The target was a DUF4258 domain-containing protein from Methanobacterium, and the binder was an antibody Fv, a VH paired with a VL. Every structure here was modelled, and whether each edit helped or hurt binding was likewise computed, never tested at the bench. Residues are numbered sequentially along each chain.

Target sequence: MTSPIAHALTRLSECNQNQIEIGPHAKDRMEDRNINENLIYDYLVKKDVSGILQQRKNRFKLFYKQDDSRINHDLIIIIDFENSKEKDIKVVTTYEQSVKVRER

Starting design: VH: QVQLVESGGGVVKPGGSLRVSCVVSGFTFSDYPMHWVRQAPGKGLEWVSSISWDDSHINYAESVKGRFTISRDNAKNSLYLQMNSLRAEDTAVYYCARLLVLDVRGFWLDPWGQGTLVTVSS VL: QAVVTQPPSVSGAPGQRVIISCTGSGSDVLAGKYVHWYQQLPGTAPKLLIYGNDERPSGVPDRFSGSKSGTSASLAITGLQAEDEADYYCQSRERGIILVFGGGTKLTVL

Predicted starting complex, target first:
């Protein structure tokens, strides 16, 4: 049997941008933090996750390592997997976090 | 042990059709996404198509989109690639491969089958 | 469309060290992604050699090593042996599970 983490990573890897919904809370937090929606889509679709924690049965905290000199911390994206035919992933919230926290 | 065995390759004329198959054993086939990768004679590896464990997510390389159809039959442990409107540039060895995810380190193909040769020739 | 470039060939004498590079065509092709390596011996299917930039599967000698820096990855082979003569491919993903392979490198042992 595939572990919940391996299943989540596989399911995430199979999603296209049009299957990702950014929730209203996440949109509010992105505006407050000046985070571009295209950045969120780029990370979820194109980048490999540097860390992952399961918070609920269908909710995962994703850690993305930043090597860009303009970004000096991890990008955190919290997602729910949905049982919808058209939208498989809902972005619950996003924020930036010190890389020292990721190492724990 | 884990095995992937391709079959169905052969010689076909341009514009023709051919179906290649991959029979799987040694693991729970329905747990894994599967891929087709091809290699033209003397050339490098080219990703062709992928299918999720339940058929819900299917992708094609632009060079084959609209002409090739990937499918799977989990009850028969079998992966298929239906190739229509074949062209000379489709001549290649076609490999099936399992997408393996162990942890965050990503998505690689392990194992690969031995390949089956498709030749498109007048 | 993403392109991943490898030198077409490299060579070395037995016992020497060789490095095979893997470079993305743009600043975002390999950045923030893992790179995997395959060995293809003549007349055989590719076989996983290195995964996750620098991890060796069981059975791969420690003279094979991988590294990743930004938009570039490298495979190093030390203590070169005749059986290392093969084609080597790097692989990453473009988006989702759409995969991209480097063009391949033929290693010749002199």
């Amino acid at each position: 049997m595939t572990s919940p983490i391996a299943h989540a990573l596989t399911r995430l890897s199979e999603c296209n941008q049009n299957q990702i919904e950014i929730g209203p809370h996440a949109k509010d937090r992105m505006e407050d933090r000046n985070i571009n929606e295209n950045l969120i889509y780029d990370y979820l679709v194109k980048k490999d996750v540097s860390g992952i924690l399961q918070q609920r049965k269908n909710r995962f905290k994703l850690f993305y390592k930043q090597d860009d000199s303009r970004i000096n911390h991890d990008l955190i994206i919290i997602i729910d997997f949905e049982n919808s035919k058209e939208k498989d992933i809902k972005v619950v919230t996003t924020y930036e976090q010190s890389v020292k926290v990721r190492e724990r | 042990q884990v095995q992937l065995v391709e079959s169905g390759g052969g010689v076909v004329k341009p514009g023709g059709s051919l179906r290649v198959s991959c029979v799987v054993s040694g693991f729970t086939f329905s747990d894994y996404p599967m891929h087709w990768v091809r290699q033209a004679p003397g050339k490098g590896l080219e990703w062709v198509s992928s299918i999720s464990w339940d058929d819900s997510h299917i992708n094609y390389a632009e060079s084959v989109k609209g002409r090739f159809t990937i499918s799977r039959d989990n009850a028969k442990n079998s992966l298929y690639l239906q190739m229509n409107s074949l062209r000379a540039e489709d001549t290649a060895v076609y490999y099936c491969a399992r997408l393996l995810v162990l942890d965050v380190r990503g998505f690689w193909l392990d194992p690969w089958g031995q390949g089956t040769l498709v030749t498109v020739s007048s | 469309q993403a392109v991943v470039t490898q030198p077409p060939s490299v060579s070395g004498a037995p016992g020497q060290r060789v490095i095979i590079s893997c470079t993305g065509s743009g600043s975002d092709v390999l950045a923030g992604k893992y790179v995997h390596w395959y060995q293809q011996l003549p007349g055989t299917a590719p076989k996983l050699l290195i995964y996750g930039n620098d991890e060796r599967p069981s059975g791969v000698p420690d003279r094979f090593s991988g590294s990743k820096s930004g938009t570039s990855a490298s495979l190093a082979i030390t203590g070169l042996q005749a059986e290392d003569e093969a084609d080597y491919y790097c692989q990453s993903r473009e988006r989702g599970i759409i995969l991209v392979f480097g063009g391949g490198t033929k290693l010749t042992v002199l």

In the model, the starting design sat across a helical stretch of the target (Ala6 to Glu14), the segment from Val45 to Asp48, and the neighboring strand at Ser50 to Ile52. VH covered the helix: Trp53 packed against His7 and Thr10, His57 hydrogen-bonded to the backbone of Glu14, and Val101 and Phe107 rested on Leu9. VH Val104 reached the strand, packing on Val49, Ser50, Gly51 and Ile52. VL held the charged segment. Its Ala31, Gly32 and Tyr34 made backbone hydrogen bonds to Lys47 and Asp48, Arg93 formed a salt bridge with Asp48, and Ile97 lay against Glu14.

The first design carried the VH edit Phe107Tyr. Phe107, in CDR-H3, had packed on target Leu9 and Ser13. Predicted affinity was higher, and the edit was kept in the parent sequence. Tyr107 still packed on both residues, and it added contact with Asp48 and a hydrogen bond to the backbone of Leu9. The likely gain was a polar group on a ring that kept its packing.

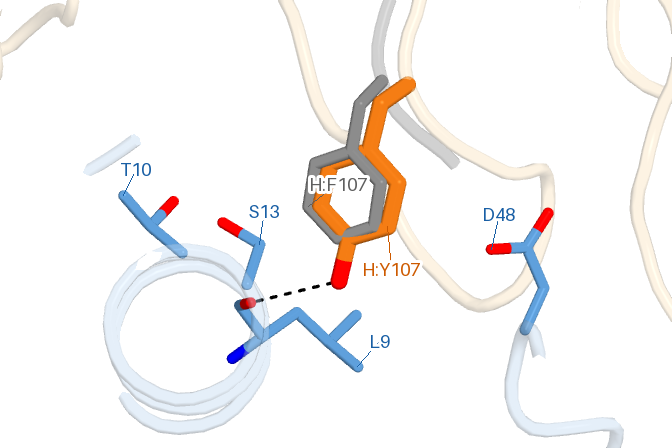
VH Phe107Tyr, with the old side chain in gray, the new one in orange and target residues Leu9, Thr10, Ser13 and Asp48 in blue. Dashes in these pictures mark polar contacts in a single prediction; the text goes by what most predictions agree on, which may be fewer bonds.

Next came Asp103Phe in VH. Asp103, also in CDR-H3, had only grazed target Ile5, Leu9 and Ile52. The design was predicted to bind more weakly, so Asp103 stayed. The model did not place Phe103 reliably, so its contacts cannot explain the result; a large hydrophobic ring may simply have suited this spot poorly.

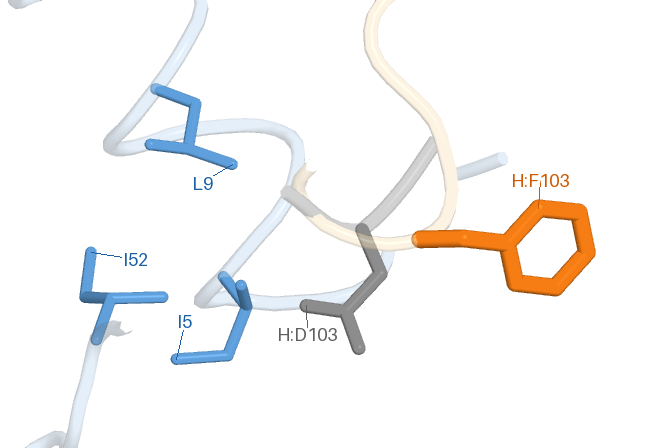
VH Asp103Phe, with target residues Ile5, Leu9 and Ile52.

The following edit was Ile97Leu in VL. Ile97, in CDR-L3, shared a backbone-to-backbone hydrogen bond with target Ser13. By the model, this design was more likely to bind, and Leu97 joined the parent sequence. The backbone bond remained, and the side chain now packed on both Ser13 and Glu14. Leucine's differently branched chain probably filled this space better.

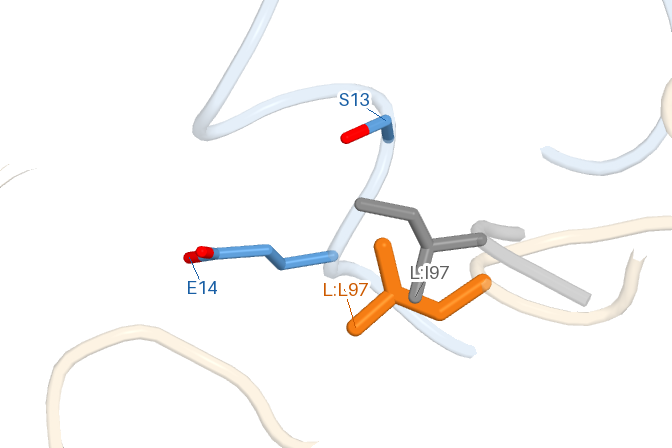
VL Ile97Leu, with target residues Ser13 and Glu14.

Beside it in VL, Gly96Asn was tried. Gly96 had paired with target Val45, backbone to backbone. Predicted affinity was about the same, and the edit was not carried forward. Asn96 kept that pairing and its side chain gained a hydrogen bond to the backbone of Cys15, but Leu97 lost its backbone bond with Ser13. The gain and the loss may have offset each other.

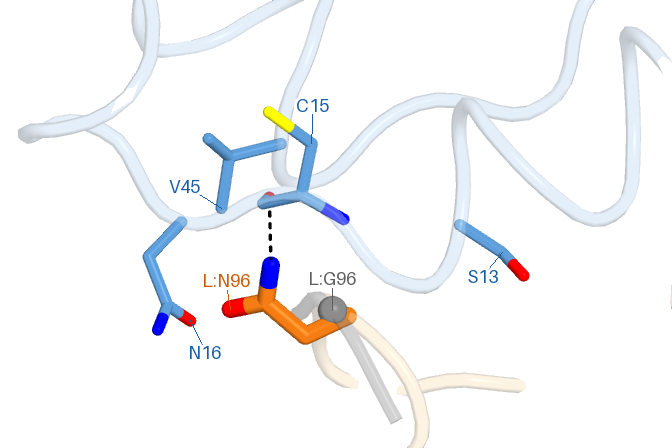
VL Gly96Asn, with target residues Ser13, Cys15, Asn16 and Val45.

In CDR-L1, the edit was VL Tyr34Phe, which removes a single hydroxyl. Tyr34 had packed on target Asp48 and hydrogen-bonded to it through its backbone. The design was predicted to bind more weakly, and Tyr34 was retained. Phe34 made the same contacts, and VH Val101 even gained packing on Ala6, so the modelled contacts do not account for the drop.

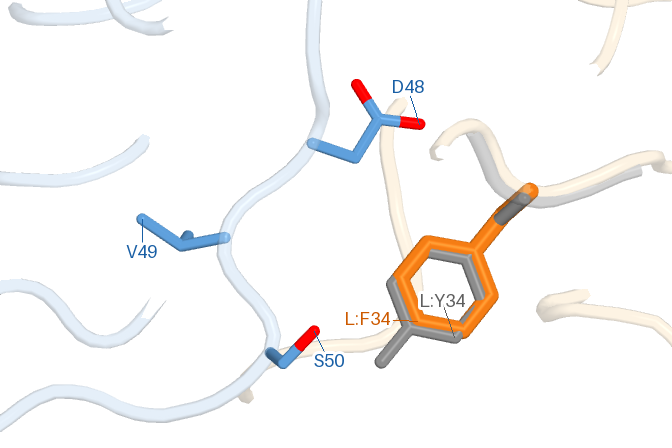
VL Tyr34Phe, with target residues Asp48, Val49 and Ser50.

Val104Gly in VH altered the residue that packed along the target strand from Val49 to Ile52. Predicted affinity was lower, and Val104 stayed in place. Gly104 made only slight contact with Val49, Ser50 and Gly51. VH Tyr32 picked up contacts with Met1 and Trp53 packed on His7, while VL Leu97 lost its backbone bond with Ser13. The missing hydrophobic side chain is the likeliest cause.

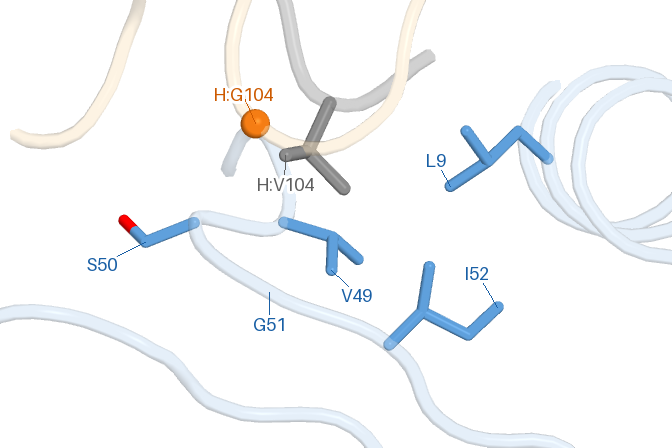
VH Val104Gly, with target residues Leu9, Val49, Ser50, Gly51 and Ile52.

Two edits then came together: VH Trp53Lys and VL Leu97Arg. Trp53 had made a backbone hydrogen bond to target Glu14, and Leu97 had packed on Ser13 and Glu14. The pair was predicted to bind much more weakly and was dropped. Arg97 formed a salt bridge with Glu14 and hydrogen bonds to Ser13 and the backbone of Thr10. Lys53, however, scarcely met His7, and VH Pro33, Ser52 and His57 each lost a contact. These scattered losses may have outweighed the new polar bonds, though the two edits cannot be judged separately.

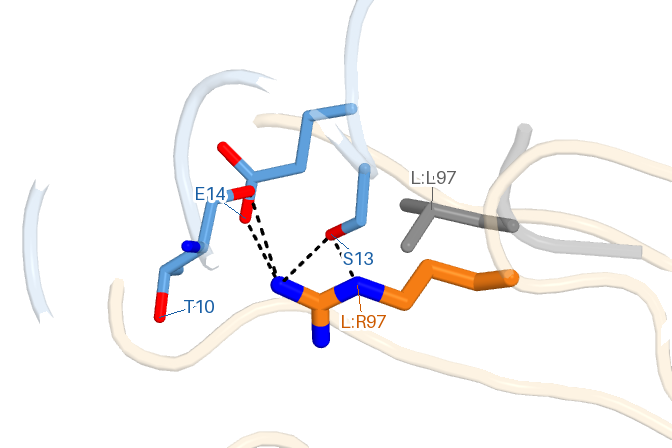
VL Leu97Arg, from the design that also carried VH Trp53Lys, with target residues Thr10, Ser13 and Glu14.

Another pair fell within CDR-H3: VH Val104Leu and Tyr107Gly. Val104 had lined the target strand, and Tyr107 had packed on Leu9, Ser13 and Asp48. This design was much less likely to bind, by the model, and neither edit was kept. Neither new residue could be placed with confidence. Removing the tyrosine side chain probably cost packing, but the share owed to each edit is unknown.

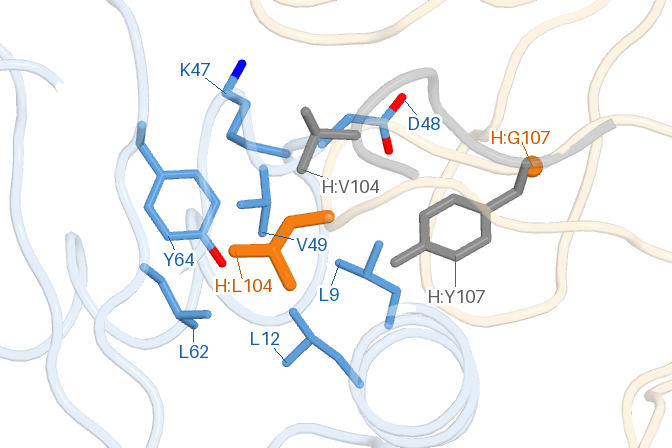
VH Val104Leu and Tyr107Gly laid onto the earlier design's pose, with target residues Leu9, Leu12, Lys47, Asp48, Val49, Leu62 and Tyr64.

Tyr107Asn in VH changed that same tyrosine alone, with its packing on target Leu9, Ser13 and Asp48 and its bond to the Leu9 backbone. Predicted affinity was lower, and Tyr107 remained. Asn107 only brushed Ser13, and VL Leu97 lost its packing there as well. The smaller side chain, without an aromatic ring, probably could not replace the lost contacts.

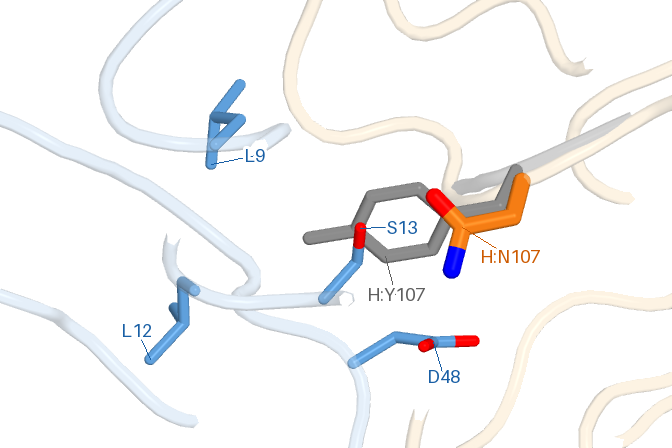
VH Tyr107Asn, with target residues Leu9, Leu12, Ser13 and Asp48.

One position earlier, the edit was VH Gly106Ala. Gly106 had come only lightly near target Asp48. Despite the small change, the design was predicted to bind much more weakly, and Gly106 was kept. The pose of Ala106 was uncertain, so the contacts offer no explanation; perhaps even one extra methyl group was too much here.

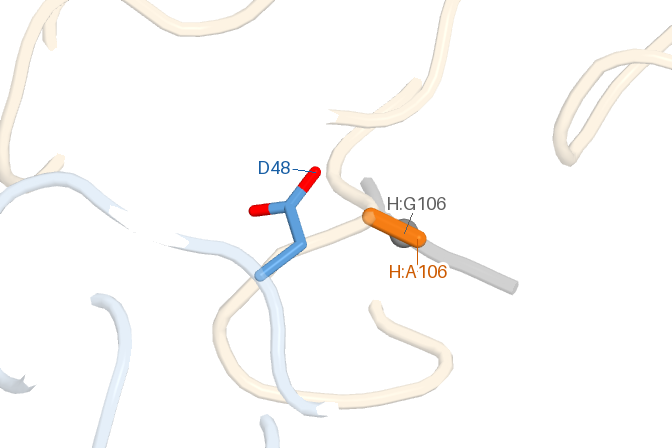
VH Gly106Ala laid onto the earlier design's pose, with target residue Asp48.

Ser52Lys in VH placed a positive charge in CDR-H2, where Ser52 had packed on target Glu14. Predicted affinity was much lower, and Ser52 stayed. Lys52 did form a salt bridge with Glu14, and Trp53 packed on His7 and Thr10. But His57 lost its hydrogen bonds to Gln19 and the Glu14 backbone, and Pro33 left Thr10. The longer side chain may have displaced these neighbors.

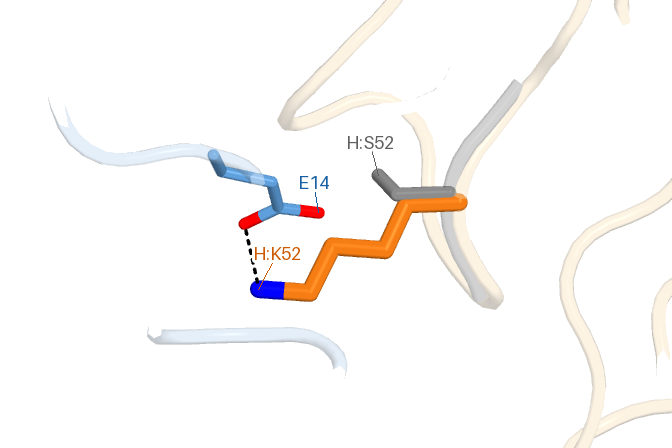
VH Ser52Lys, with the old binder laid onto the new pose and target residue Glu14.

In CDR-L1, VL Gly32Thr and Lys33Arg were combined. Gly32 had made backbone hydrogen bonds to target Asp48 and Asp67, and Lys33 had packed on Lys46. The design was much less likely to bind, by the model, and both edits were discarded. Neither new residue had a dependable position. Threonine's added bulk may have disturbed the loop, but the edits were not tested apart.

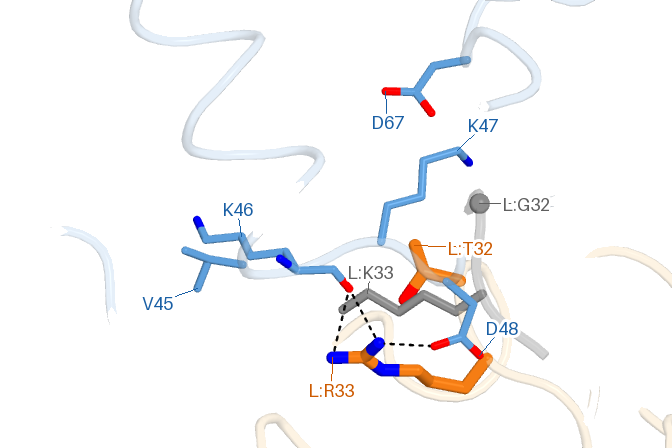
VL Gly32Thr and Lys33Arg, with target residues Val45, Lys46, Lys47, Asp48 and Asp67.

The next pair was VH Trp53Arg and Tyr107Glu. Trp53 had offered Glu14 a backbone hydrogen bond, while Tyr107 had packed on Leu9, Ser13 and Asp48. Predicted affinity was higher, and both edits entered the parent sequence. Arg53 kept the backbone bond and added a salt bridge with Glu14, a hydrogen bond to His7, and packing on Thr10 and Glu14. Glu107 gave up the tyrosine's packing for a hydrogen bond to Ser13, and VL Leu97 lost its backbone bond there. The opposite charges of Arg53 and Glu14 may have helped, but this design does not show how much either edit contributed.

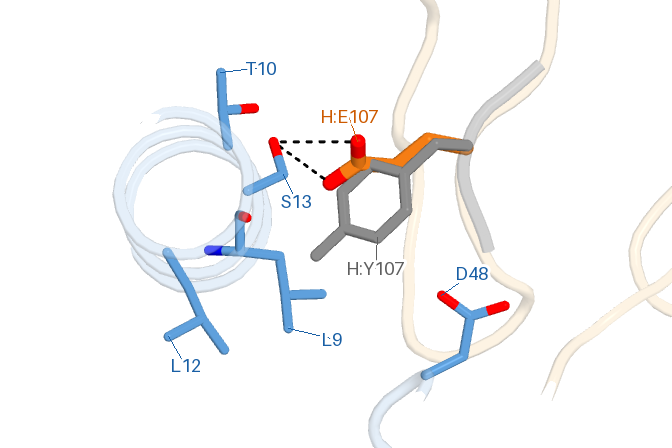
VH Tyr107Glu, from the design that also carried VH Trp53Arg, with target residues Leu9, Thr10, Leu12, Ser13 and Asp48.

VH His57Asn and Leu102Met followed as a pair. His57 had hydrogen-bonded to target Gln19 and the Glu14 backbone and packed on both residues; Leu102 had lightly touched Ser3 and Ala6. Predicted affinity was essentially unchanged, and the parent sequence stayed as it was. Asn57 kept the Glu14 backbone bond and gained one to Asn16 but lost Gln19, while Met102 had no lasting contact. Exchanging one polar partner for another may explain the even result, though the two effects remain entangled.

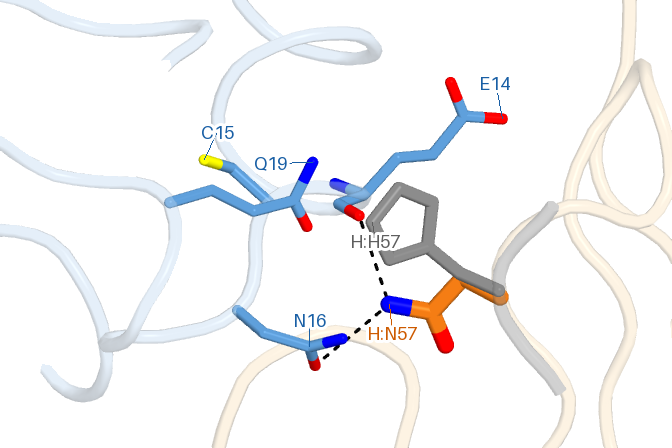
VH His57Asn, from the design that also carried VH Leu102Met, with target residues Glu14, Cys15, Asn16 and Gln19.

In CDR-H1, the edit was VH Asp31Val. Asp31 had made marginal contact with target Thr2 and His7. The design was predicted to bind more weakly, and Asp31 was kept. Val31 held no stable contact, and Val104 lost its packing on Val49. A hydrophobic side chain was perhaps a poor substitute for a charged one beside these polar residues.

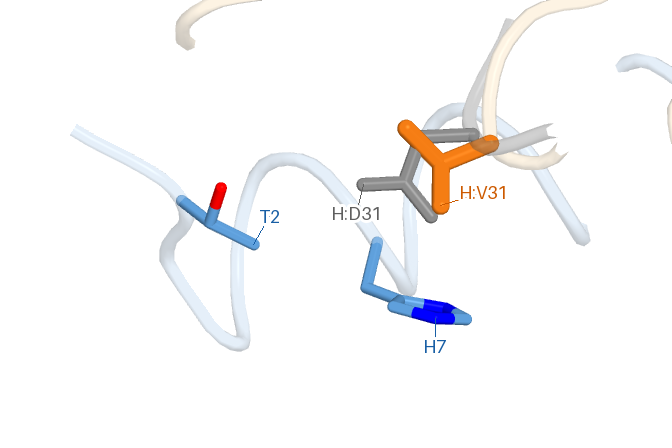
VH Asp31Val, with target residues Thr2 and His7.

Arg53Tyr in VH then tested the new arginine, with its salt bridge to target Glu14, its hydrogen bond to His7 and its packing on Thr10. Predicted affinity was much lower, and Arg53 remained. Tyr53 retained the backbone bond and packing at Glu14, but not the salt bridge or the His7 bond. Glu107 also lost its bond to Ser13 and came close to Asp48, which has the same charge. Loss of the positive charge at position 53 was the likely main cost.

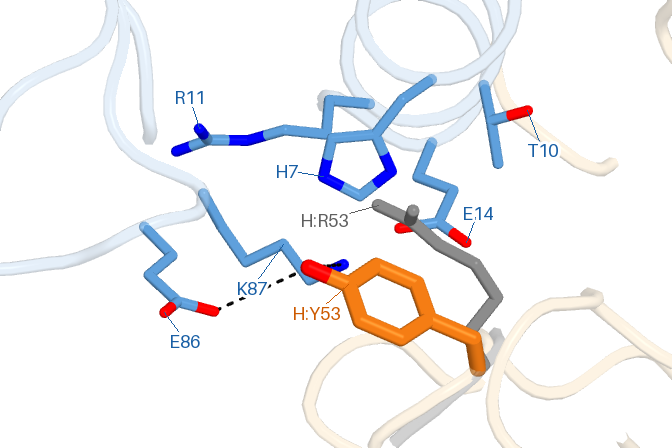
VH Arg53Tyr, with target residues His7, Thr10, Arg11, Glu14, Glu86 and Lys87.

The last design carried VH Pro33Gln. Pro33 had packed on target Thr10 and Glu14. By the model, the design was much less likely to bind, and Pro33 was retained. Gln33 formed hydrogen bonds to Ser13, Glu14 and the Thr10 backbone, yet Arg53 lost its bond to His7 and Leu97 its packing on Glu14. The longer polar side chain may have disturbed these established contacts.

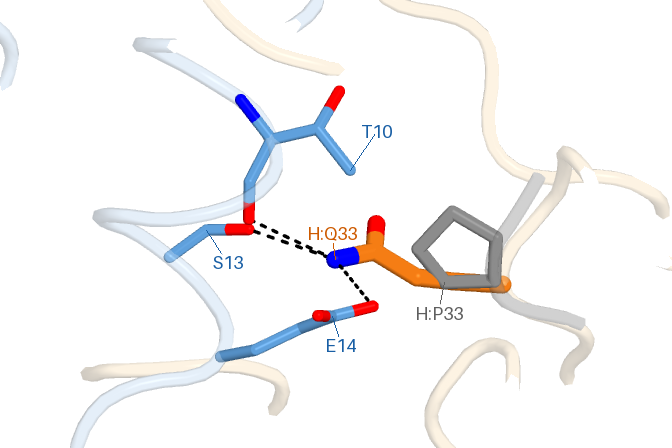
VH Pro33Gln, with target residues Thr10, Ser13 and Glu14.

The best design overall therefore combined VL Ile97Leu with VH Trp53Arg and Glu at VH position 107, which had passed from Phe through Tyr. Its predicted affinity was much higher than that of the starting design.

Final design: VH: QVQLVESGGGVVKPGGSLRVSCVVSGFTFSDYPMHWVRQAPGKGLEWVSSISRDDSHINYAESVKGRFTISRDNAKNSLYLQMNSLRAEDTAVYYCARLLVLDVRGEWLDPWGQGTLVTVSS VL: QAVVTQPPSVSGAPGQRVIISCTGSGSDVLAGKYVHWYQQLPGTAPKLLIYGNDERPSGVPDRFSGSKSGTSASLAITGLQAEDEADYYCQSRERGLILVFGGGTKLTVL

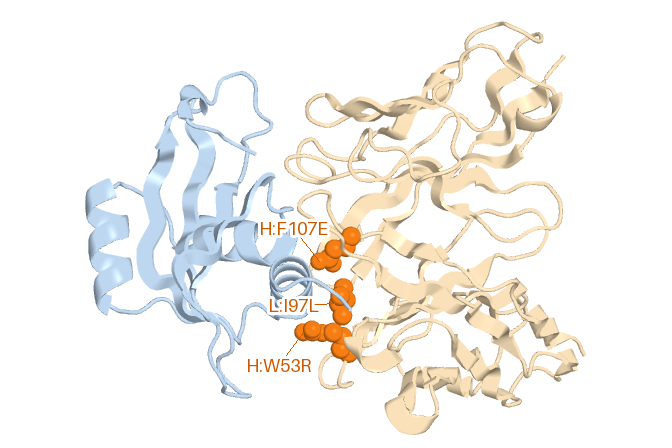
The whole final complex, with the target in pale blue, the binder in pale orange and the side chains that differ from the start as orange spheres.

For this target, the predictions favored a binder that answers two acidic residues and keeps close packing between them. At Glu14, they favored arginine at VH 53, which clearly outranked tyrosine; lysine there was tried only alongside another edit. Small Ser52 and compact Pro33 were preferred beside it, and leucine at VL 97 over isoleucine. At Asp48, the modelled contacts relied on VL Arg93, Tyr34 and the backbone of Gly32; of these, only Tyr34 was tested alone, and losing its hydroxyl was unfavorable. Along the strand, VH 104 called for a hydrophobic side chain, with valine preferred to glycine. VH 107 was less settled: tyrosine outranked phenylalanine and asparagine, but glutamate arrived together with Arg53, so its own value is unknown. Asp31, Asp103 and Gly106 in VH were best left alone, although their direct contacts were slight. Above all, the predictions warned against adding a charge or hydrogen bond at the expense of neighboring contacts: Lys52 and Gln33 both gained polar bonds, and both designs were predicted to bind much more weakly.